User: The target is a rhodanese domain-containing protein from Entamoeba.

Target sequence: MSCMSIIPSRLDYINCKDVVELITSNSNKKRFIIIDVRGNDVGDLVIHTAINIPSPNFKETATSLASIYKDYDLIIIHCMMSQTRGPTCAMILNECFKKEKYKESHVQIRILRGGFERFYSEYGERRELFDVVH

Starting minibinder: QSAKERYREALRLAKRKAGELARTSDPGVQRRIRQSLKREFQRQGFSAVQVEILMVHVQDAVLRLRRQ

Folding the sequences together gives this model.
């Protein structure tokens, strides 16, 4: 094998149970933010502490997000099902973090697998995991 | 008033409201504060993207004040 090293990607998936651990116990004391990129399909609820930035606005917002969150441990991004809008927004933000000025940042970007739909299906009865936004 | 000064004043307001939000445990009060703040930024004529960025600053300040 050549001595080629593999630089870890900032971008990966995260499962619902791990997001619940972050919201409730946060045993590893991560500094994290959850970004919900749903548009008109955002209902009355977001995941606890999440902010809603509709995906059509995300490209224009991403540079500011990178600057604000560069010293966080974890940015979690999701849409309704995390099949298109969520992954697209996560990739846009990941590109922002490739700039030289962020080379000291260790922030990781995670796409919530299954999105809000799966999270609500699995944890919807645990009301402390949600905020009302309307 | 210049656009830069308006934005700086909006950031100062965001910080004050983040402090209020961090001290409040009632979800209904928190929701009203956030909604009122968002409407005020809209009334001042900030674009939709600017309002979103200002609310991102609010949330960042809240999270830093509450300690994770």
């Amino acid at each position: 094998m050549s001595c080629m090293s593999i630089i870890p990607s900032r971008l990966d998936y995260i499962n619902c149970k791990d997001v619940v651990e972050l919201i409730t116990s946060n045993s590893n004391k991560k500094r994290f933010i959850i970004i919900d990129v749903r548009g008109n399909d955002v209902g009355d609820l977001v995941i606890h502490t999440a902010i809603n930035i509709p995906s059509p606005n995300f490209k224009e917002t991403a540079t500011s997000l990178a600057s604000i969150y560069k010293d966080y441990d974890l940015i979690i991004i999701h849409c309704m099902m995390s099949q298109t809008r969520g992954p697209t927004c996560a990739m846009i933000l990941n590109e922002c973090f490739k700039k030289e000025k962020y080379k000291e940042s260790h922030v990781q970007i995670r796409i919530l697998r299954g999105g809000f739909e799966r999270f609500y299906s699995e944890y919807g009865e645990r009301r402390e995991l949600f905020d009302v936004v309307h | 008033q210049s656009a830069k000064e308006r934005y700086r004043e909006a950031l100062r307001l965001a910080k004050r409201k983040a402090g209020e939000l961090a001290r409040t445990s009632d979800p209904g009060v928190q929701r009203r504060i956030r909604q009122s703040l968002k409407r005020e930024f809209q009334r001042q004529g900030f674009s939709a993207v600017q309002v979103e960025i200002l609310m991102v600053h609010v949330q960042d300040a809240v999270l830093r004040l509450r300690r994770q």

All structures and binding outcomes here are predictions, with no measurements behind them.

What does the binder edit Q59E do?

Reply: Q59E is predicted to diminish binding sharply. Q59, on the binder's third helix, hydrogen-bonds to the backbone of target T49 and rests against target I51. With glutamate, the binder has no reliable placement. Glutamate is similar in shape but charged and unable to donate a hydrogen bond, so this site probably needs the neutral amide.

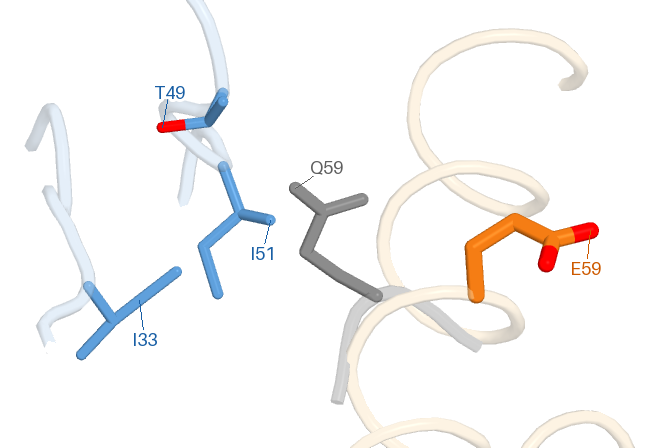
Q59E beside target I33, T49 and I51, with the old side chain gray, the new one orange and target residues blue. Each close-up shows one of several predicted models, with close polar atoms joined by dashes; the discussion ignores those that don't recur across predictions.

User: How does I53Q in the binder fare?

Reply: It is expected to diminish binding greatly. Binder I53, also on helix 3, lies against S64 in a target helix, and the glutamine variant finds no convincing fit. A flexible polar side chain may cover this surface less well than a branched hydrophobic one.

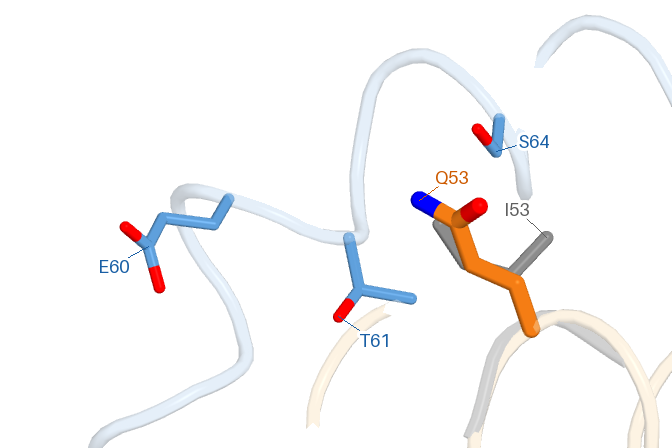
I53Q overlaid on the parent's pose, with target E60, T61 and S64.

User: What about binder R31Q?

Reply: R31Q is predicted to diminish binding by a wide margin. From helix 2, the arginine touches V132 and H134 at the target's C-terminal end and hydrogen-bonds to the H134 backbone. With glutamine, the docking becomes uncertain, perhaps because the shorter side chain cannot span that gap.

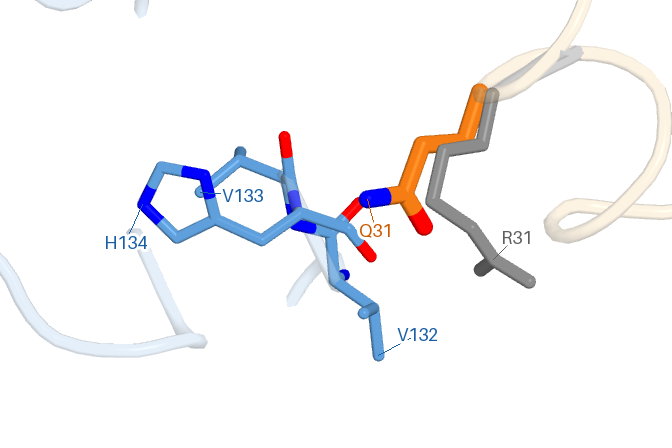
R31Q placed on the parent's pose, near target V132, V133 and H134.

User: And L21I, on the binder's first helix?

Reply: This edit is predicted to boost binding, and it joins the parent sequence, the best design so far, on which each variant is built and judged. Neither leucine nor isoleucine makes lasting contact with the target, and binder R31 even loses its hold on target H134. The contacts do not explain the gain.

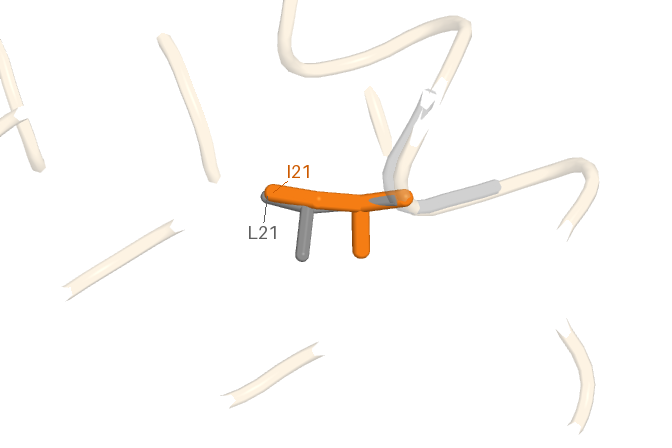
L21I, with no target residue near enough to be drawn.

User: What happens with R31Y in the binder?

Reply: The prediction is that it diminishes binding. In the parent sequence, binder R31 touches target V132. Tyrosine keeps that contact, extends to V133 and H134, and hydrogen-bonds to the H134 backbone, so more contacts need not make a better design. Both glutamine and tyrosine remove a positive charge here, which may be part of the cost.

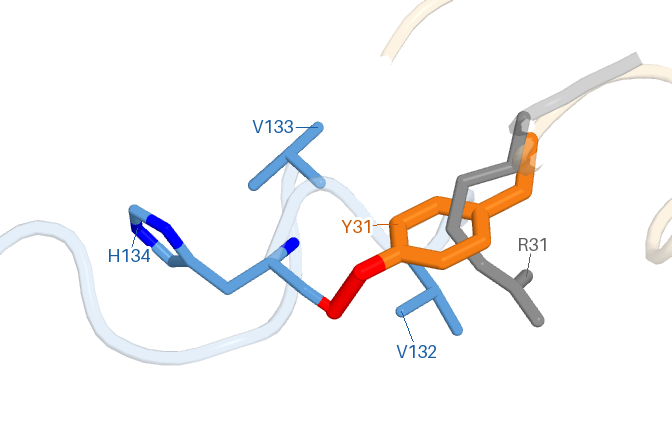
R31Y alongside target V132, V133 and H134.

User: How does D60E compare with the parent sequence?

Reply: D60E is computed to diminish binding. D60, on binder helix 3, sits against target I68 and Y72 and hydrogen-bonds to Y72. Glutamate still touches both, adding target Y69 and a salt bridge to target R31, while binder R64 no longer sits near that same positive residue. Those changes look helpful, but the Y72 hydrogen bond is gone, which suggests that aspartate's shorter reach matters more.

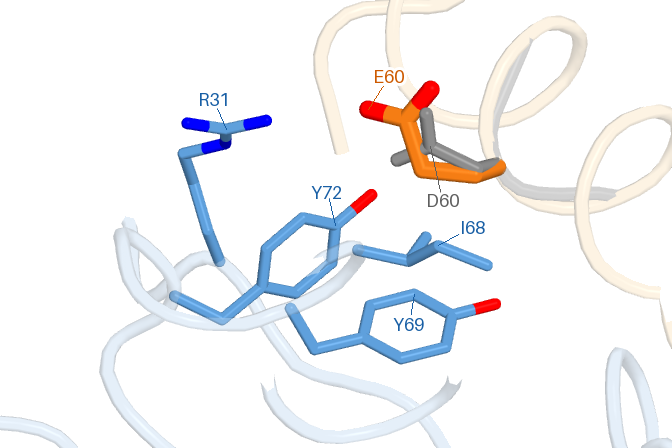
D60E among target R31, I68, Y69 and Y72.

User: And D60H at the same position?

Reply: Histidine is predicted to diminish binding severely. Where aspartate fits against target I68 and Y72, this variant yields no dependable complex. The ring is bulkier and lacks the negative charge, and either difference could upset the fit. D60 stays.

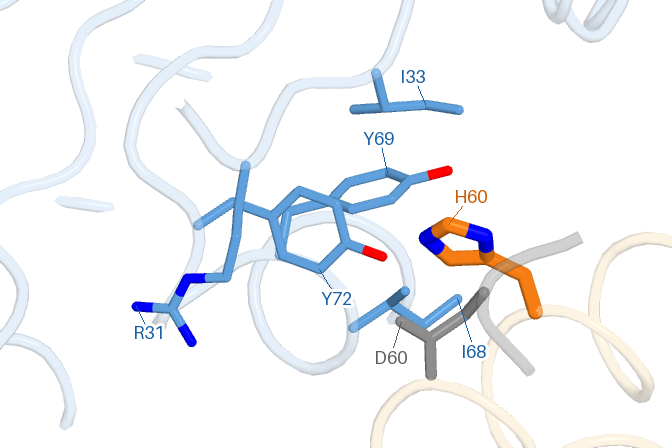
D60H with target R31, I33, I68, Y69 and Y72.

User: What does P27R do on binder helix 2?

Reply: P27R is predicted to boost binding and is carried forward with L21I. Proline has no persistent contact with the target. Arginine lies against target H48 and E128, hydrogen-bonds to H48 and to the backbones of E128 and F130, and forms a salt bridge with D131. Its long, positive side chain, rich in hydrogen-bond donors, appears well matched to this acidic stretch. Binder R31 also regains contact with target H134, and binder L63 meets target Y72.

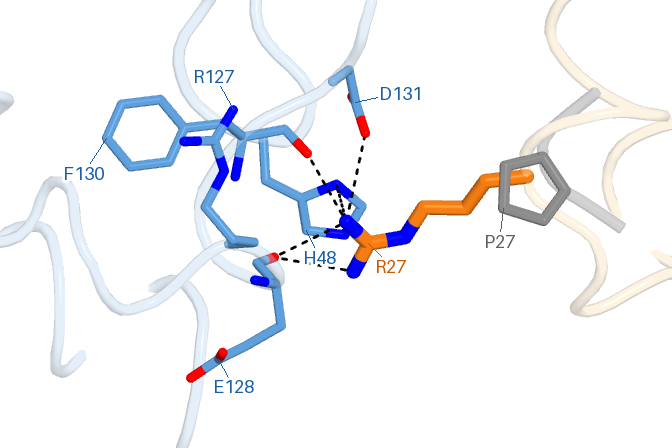
P27R beside target H48, R127, E128, F130 and D131.

User: What is the effect of L63A?

Reply: It is expected to diminish binding steeply. L63, late in binder helix 3, leans on target Y72 in the parent sequence, and the alanine variant cannot be placed with confidence. A lone methyl group probably leaves this hydrophobic surface uncovered.

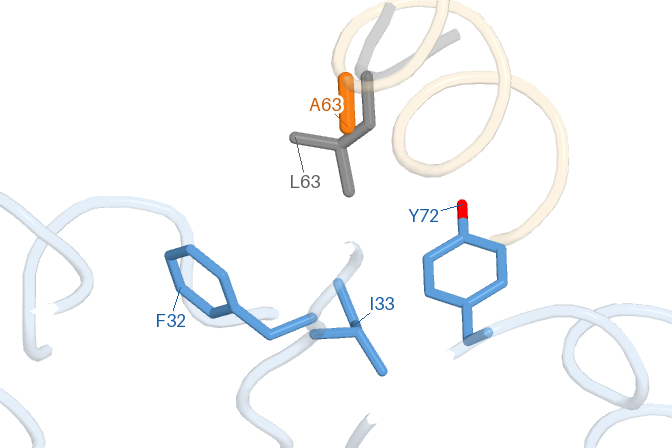
L63A superimposed on the parent's pose, with target F32, I33 and Y72.

User: How about binder I53V?

Reply: Predicted binding is essentially unchanged, so the parent sequence keeps isoleucine. Valine preserves the contact with target S64, and binder E52 picks up a hydrogen bond to target T61. Set beside I53Q, this suggests that branched hydrophobic character matters more here than exact size.

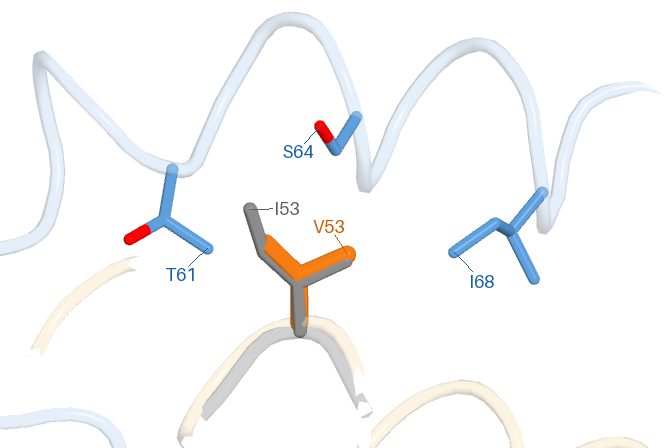
I53V near target T61, S64 and I68.

User: What follows from R27L?

Reply: R27L is predicted to diminish binding heavily. Leucine touches only target E128 and cannot supply arginine's hydrogen bonds or salt bridge. The binder shifts: its R31 leaves target V132 and H134 for H48, E128 and the F130 backbone, and its V49 parts from target E60. Binder R31 seems to move into the vacated site at the expense of the original alignment.

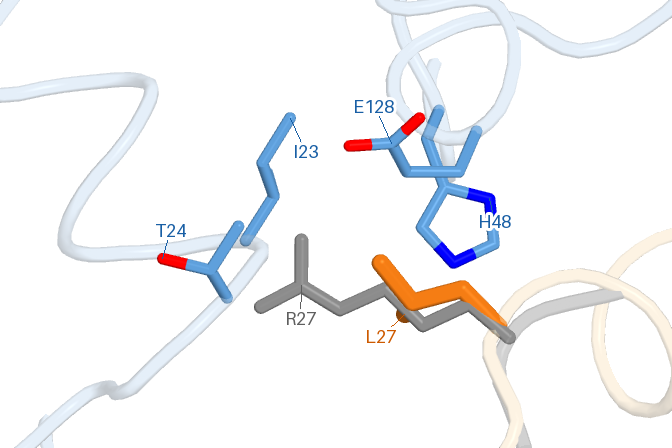
R27L with the parent binder overlaid on the new pose, showing target I23, T24, H48 and E128.

User: And the variant with V49N?

Reply: Binding is predicted to be greatly diminished. V49, on binder helix 3, rests against target E60, and with asparagine no trustworthy arrangement emerges. Although glutamate ends in a charge, its stem is nonpolar, which may be why valine suits it better than a polar neighbor does.

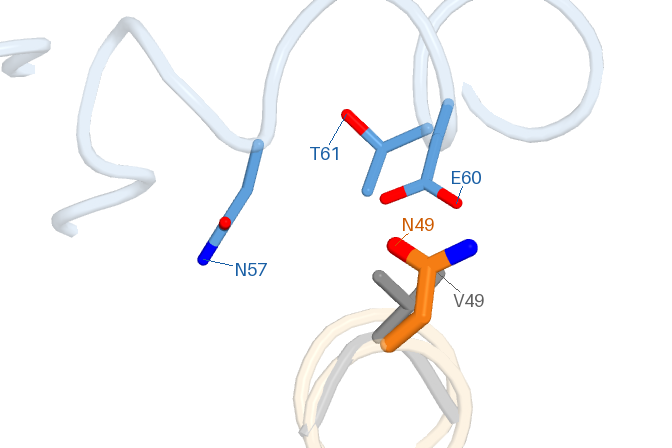
V49N set on the parent's pose, beside target N57, E60 and T61.

User: What does M55Q change?

Reply: It is modelled to diminish binding drastically. M55, on binder helix 3, has no consistent target contact, yet glutamine leaves the binding mode unresolved. The contacts offer no explanation, though methionine might support the binder's own fold.

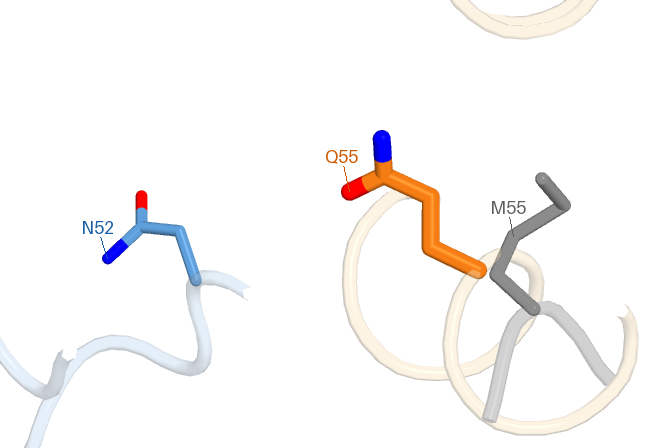
M55Q with target N52.

User: How does Q59E fare now that the parent sequence carries L21I and P27R?

Reply: It is again predicted to diminish binding sharply. Here Q59 touches target I33 and I51 and hydrogen-bonds to the T49 backbone, whereas glutamate touches target I68 instead. As the binder shifts, its I53 meets the target's I53, and its R27 loses target H48 and the bond to the E128 backbone. The same outcome in both backgrounds strengthens the case for a neutral hydrogen-bond donor.

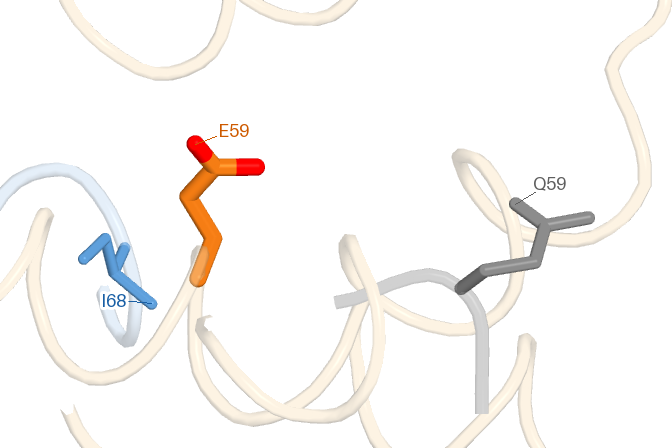
Q59E and target I68, with the parent binder superimposed on the new pose.

User: What about R27D?

Reply: R27D is expected to diminish binding by a large amount. Aspartate keeps none of arginine's contacts with target H48, E128, F130 and D131, and the binder docks differently. This parent sequence seems to depend on those contacts to hold its orientation, as R27L also suggests.

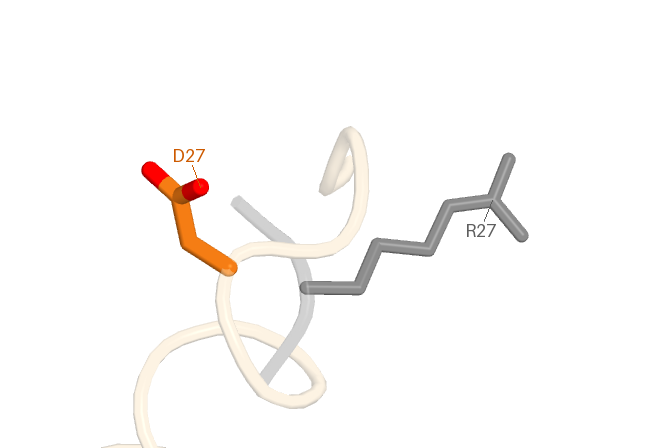
R27D with the parent binder overlaid on the new pose and no target residue close enough to show.

User: What happens with E52I?

Reply: E52I is predicted to boost binding, so it enters the parent sequence. E52, on binder helix 3, touches and hydrogen-bonds to target N57. Isoleucine gives up that bond but nestles against target I53, N57 and T61. Wider nonpolar coverage, with no charge to strip of water, plausibly outweighs the loss. Elsewhere, binder R64 gains a salt bridge with target D71, while binder R31 and L63 stop packing against target H134 and Y72, respectively.

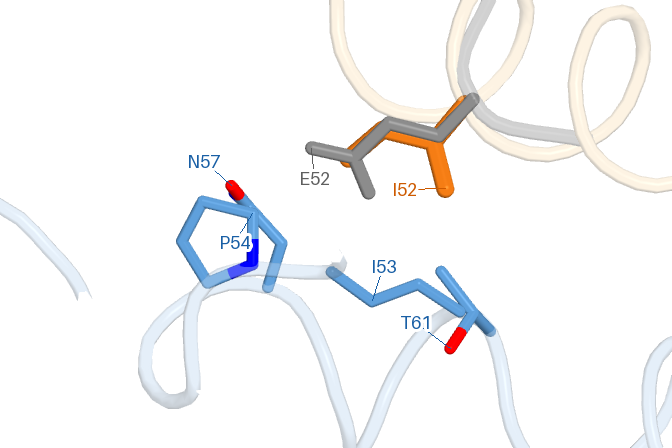
E52I among target I53, P54, N57 and T61.

User: How does R27E fare on this parent sequence?

Reply: It leaves predicted binding about level and is not adopted. Arginine's contacts disappear, and glutamate sits near the like-charged target D131. Binder Q35 loses a hydrogen bond to the target H134 backbone, while binder R31 gains contact with H134 and binder L63 with target T49. The contrast with R27D may mean that I52 makes the interface less reliant on position 27, but the side chain and the parent sequence both differ, so that is uncertain.

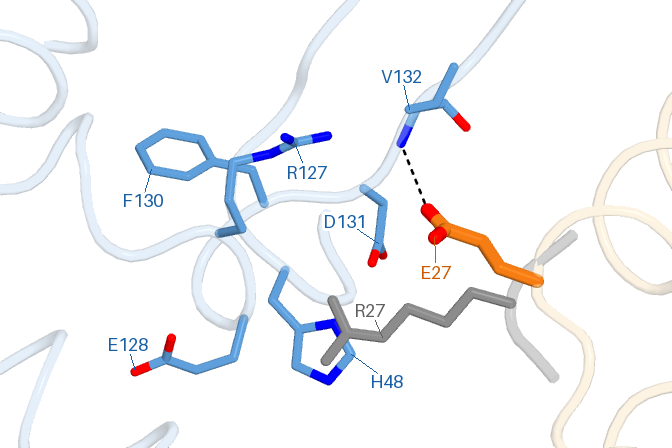
R27E beside target H48, R127, E128, F130, D131 and V132.

User: And R27T?

Reply: R27T is predicted to make little difference to binding, and R27 stays. Threonine forms no stable contact in place of arginine's bonds to target H48, E128, F130 and D131. This too fits the idea that those bonds become dispensable once the binder has I52.

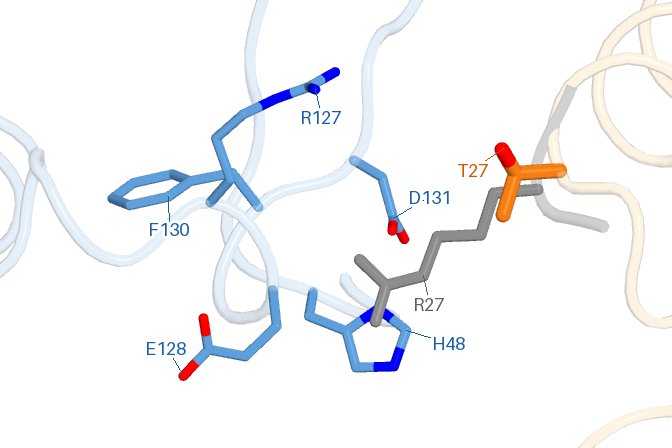
R27T with target H48, R127, E128, F130 and D131.

User: Which design comes out best overall?

Reply: The one combining L21I, P27R and E52I, which together are predicted to boost binding greatly over the start, with a confidently modelled interface.

Its sequence: QSAKERYREALRLAKRKAGEIARTSDRGVQRRIRQSLKREFQRQGFSAVQVIILMVHVQDAVLRLRRQ

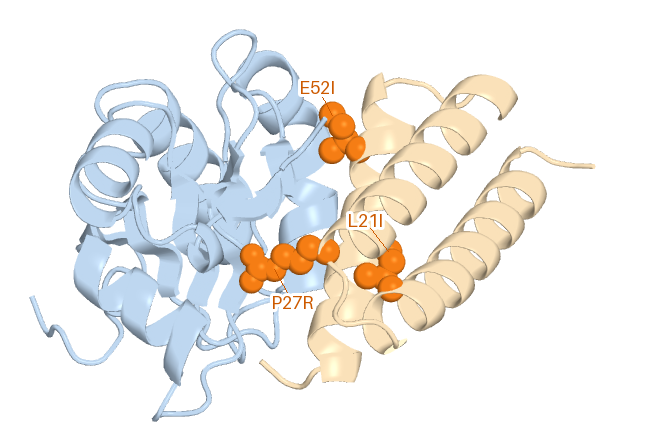
The whole final complex, with the target pale blue, the binder pale orange and the side chains changed by L21I, P27R and E52I as orange spheres.

User: What does this target want from a binder?

Reply: The predictions favor a third helix that lays hydrophobic side chains along the target's surface from I51 to Y69. That means valine at binder position 49, isoleucine at 52, and isoleucine or valine at 53. Binder V56 and H57 also lie on this face, though no variant tests them. Specific polar contacts follow: glutamine at 59 for the target T49 backbone, and aspartate at 60 for target Y72.

On binder helix 2, they favor arginine at 31, against the target's C-terminal end, and arginine at 27, near target H48 and D131, although glutamate or threonine at 27 does about as well once I52 is present. Binder I21, M55 and L63 are also preferred, despite lacking steady target contacts in the final complex.

The edits to avoid are polar amides at 49, 53 or 55, a negative charge at 59, a larger residue at 60, alanine at 63, glutamine or tyrosine at 31, and, at least without I52, leucine or aspartate at 27.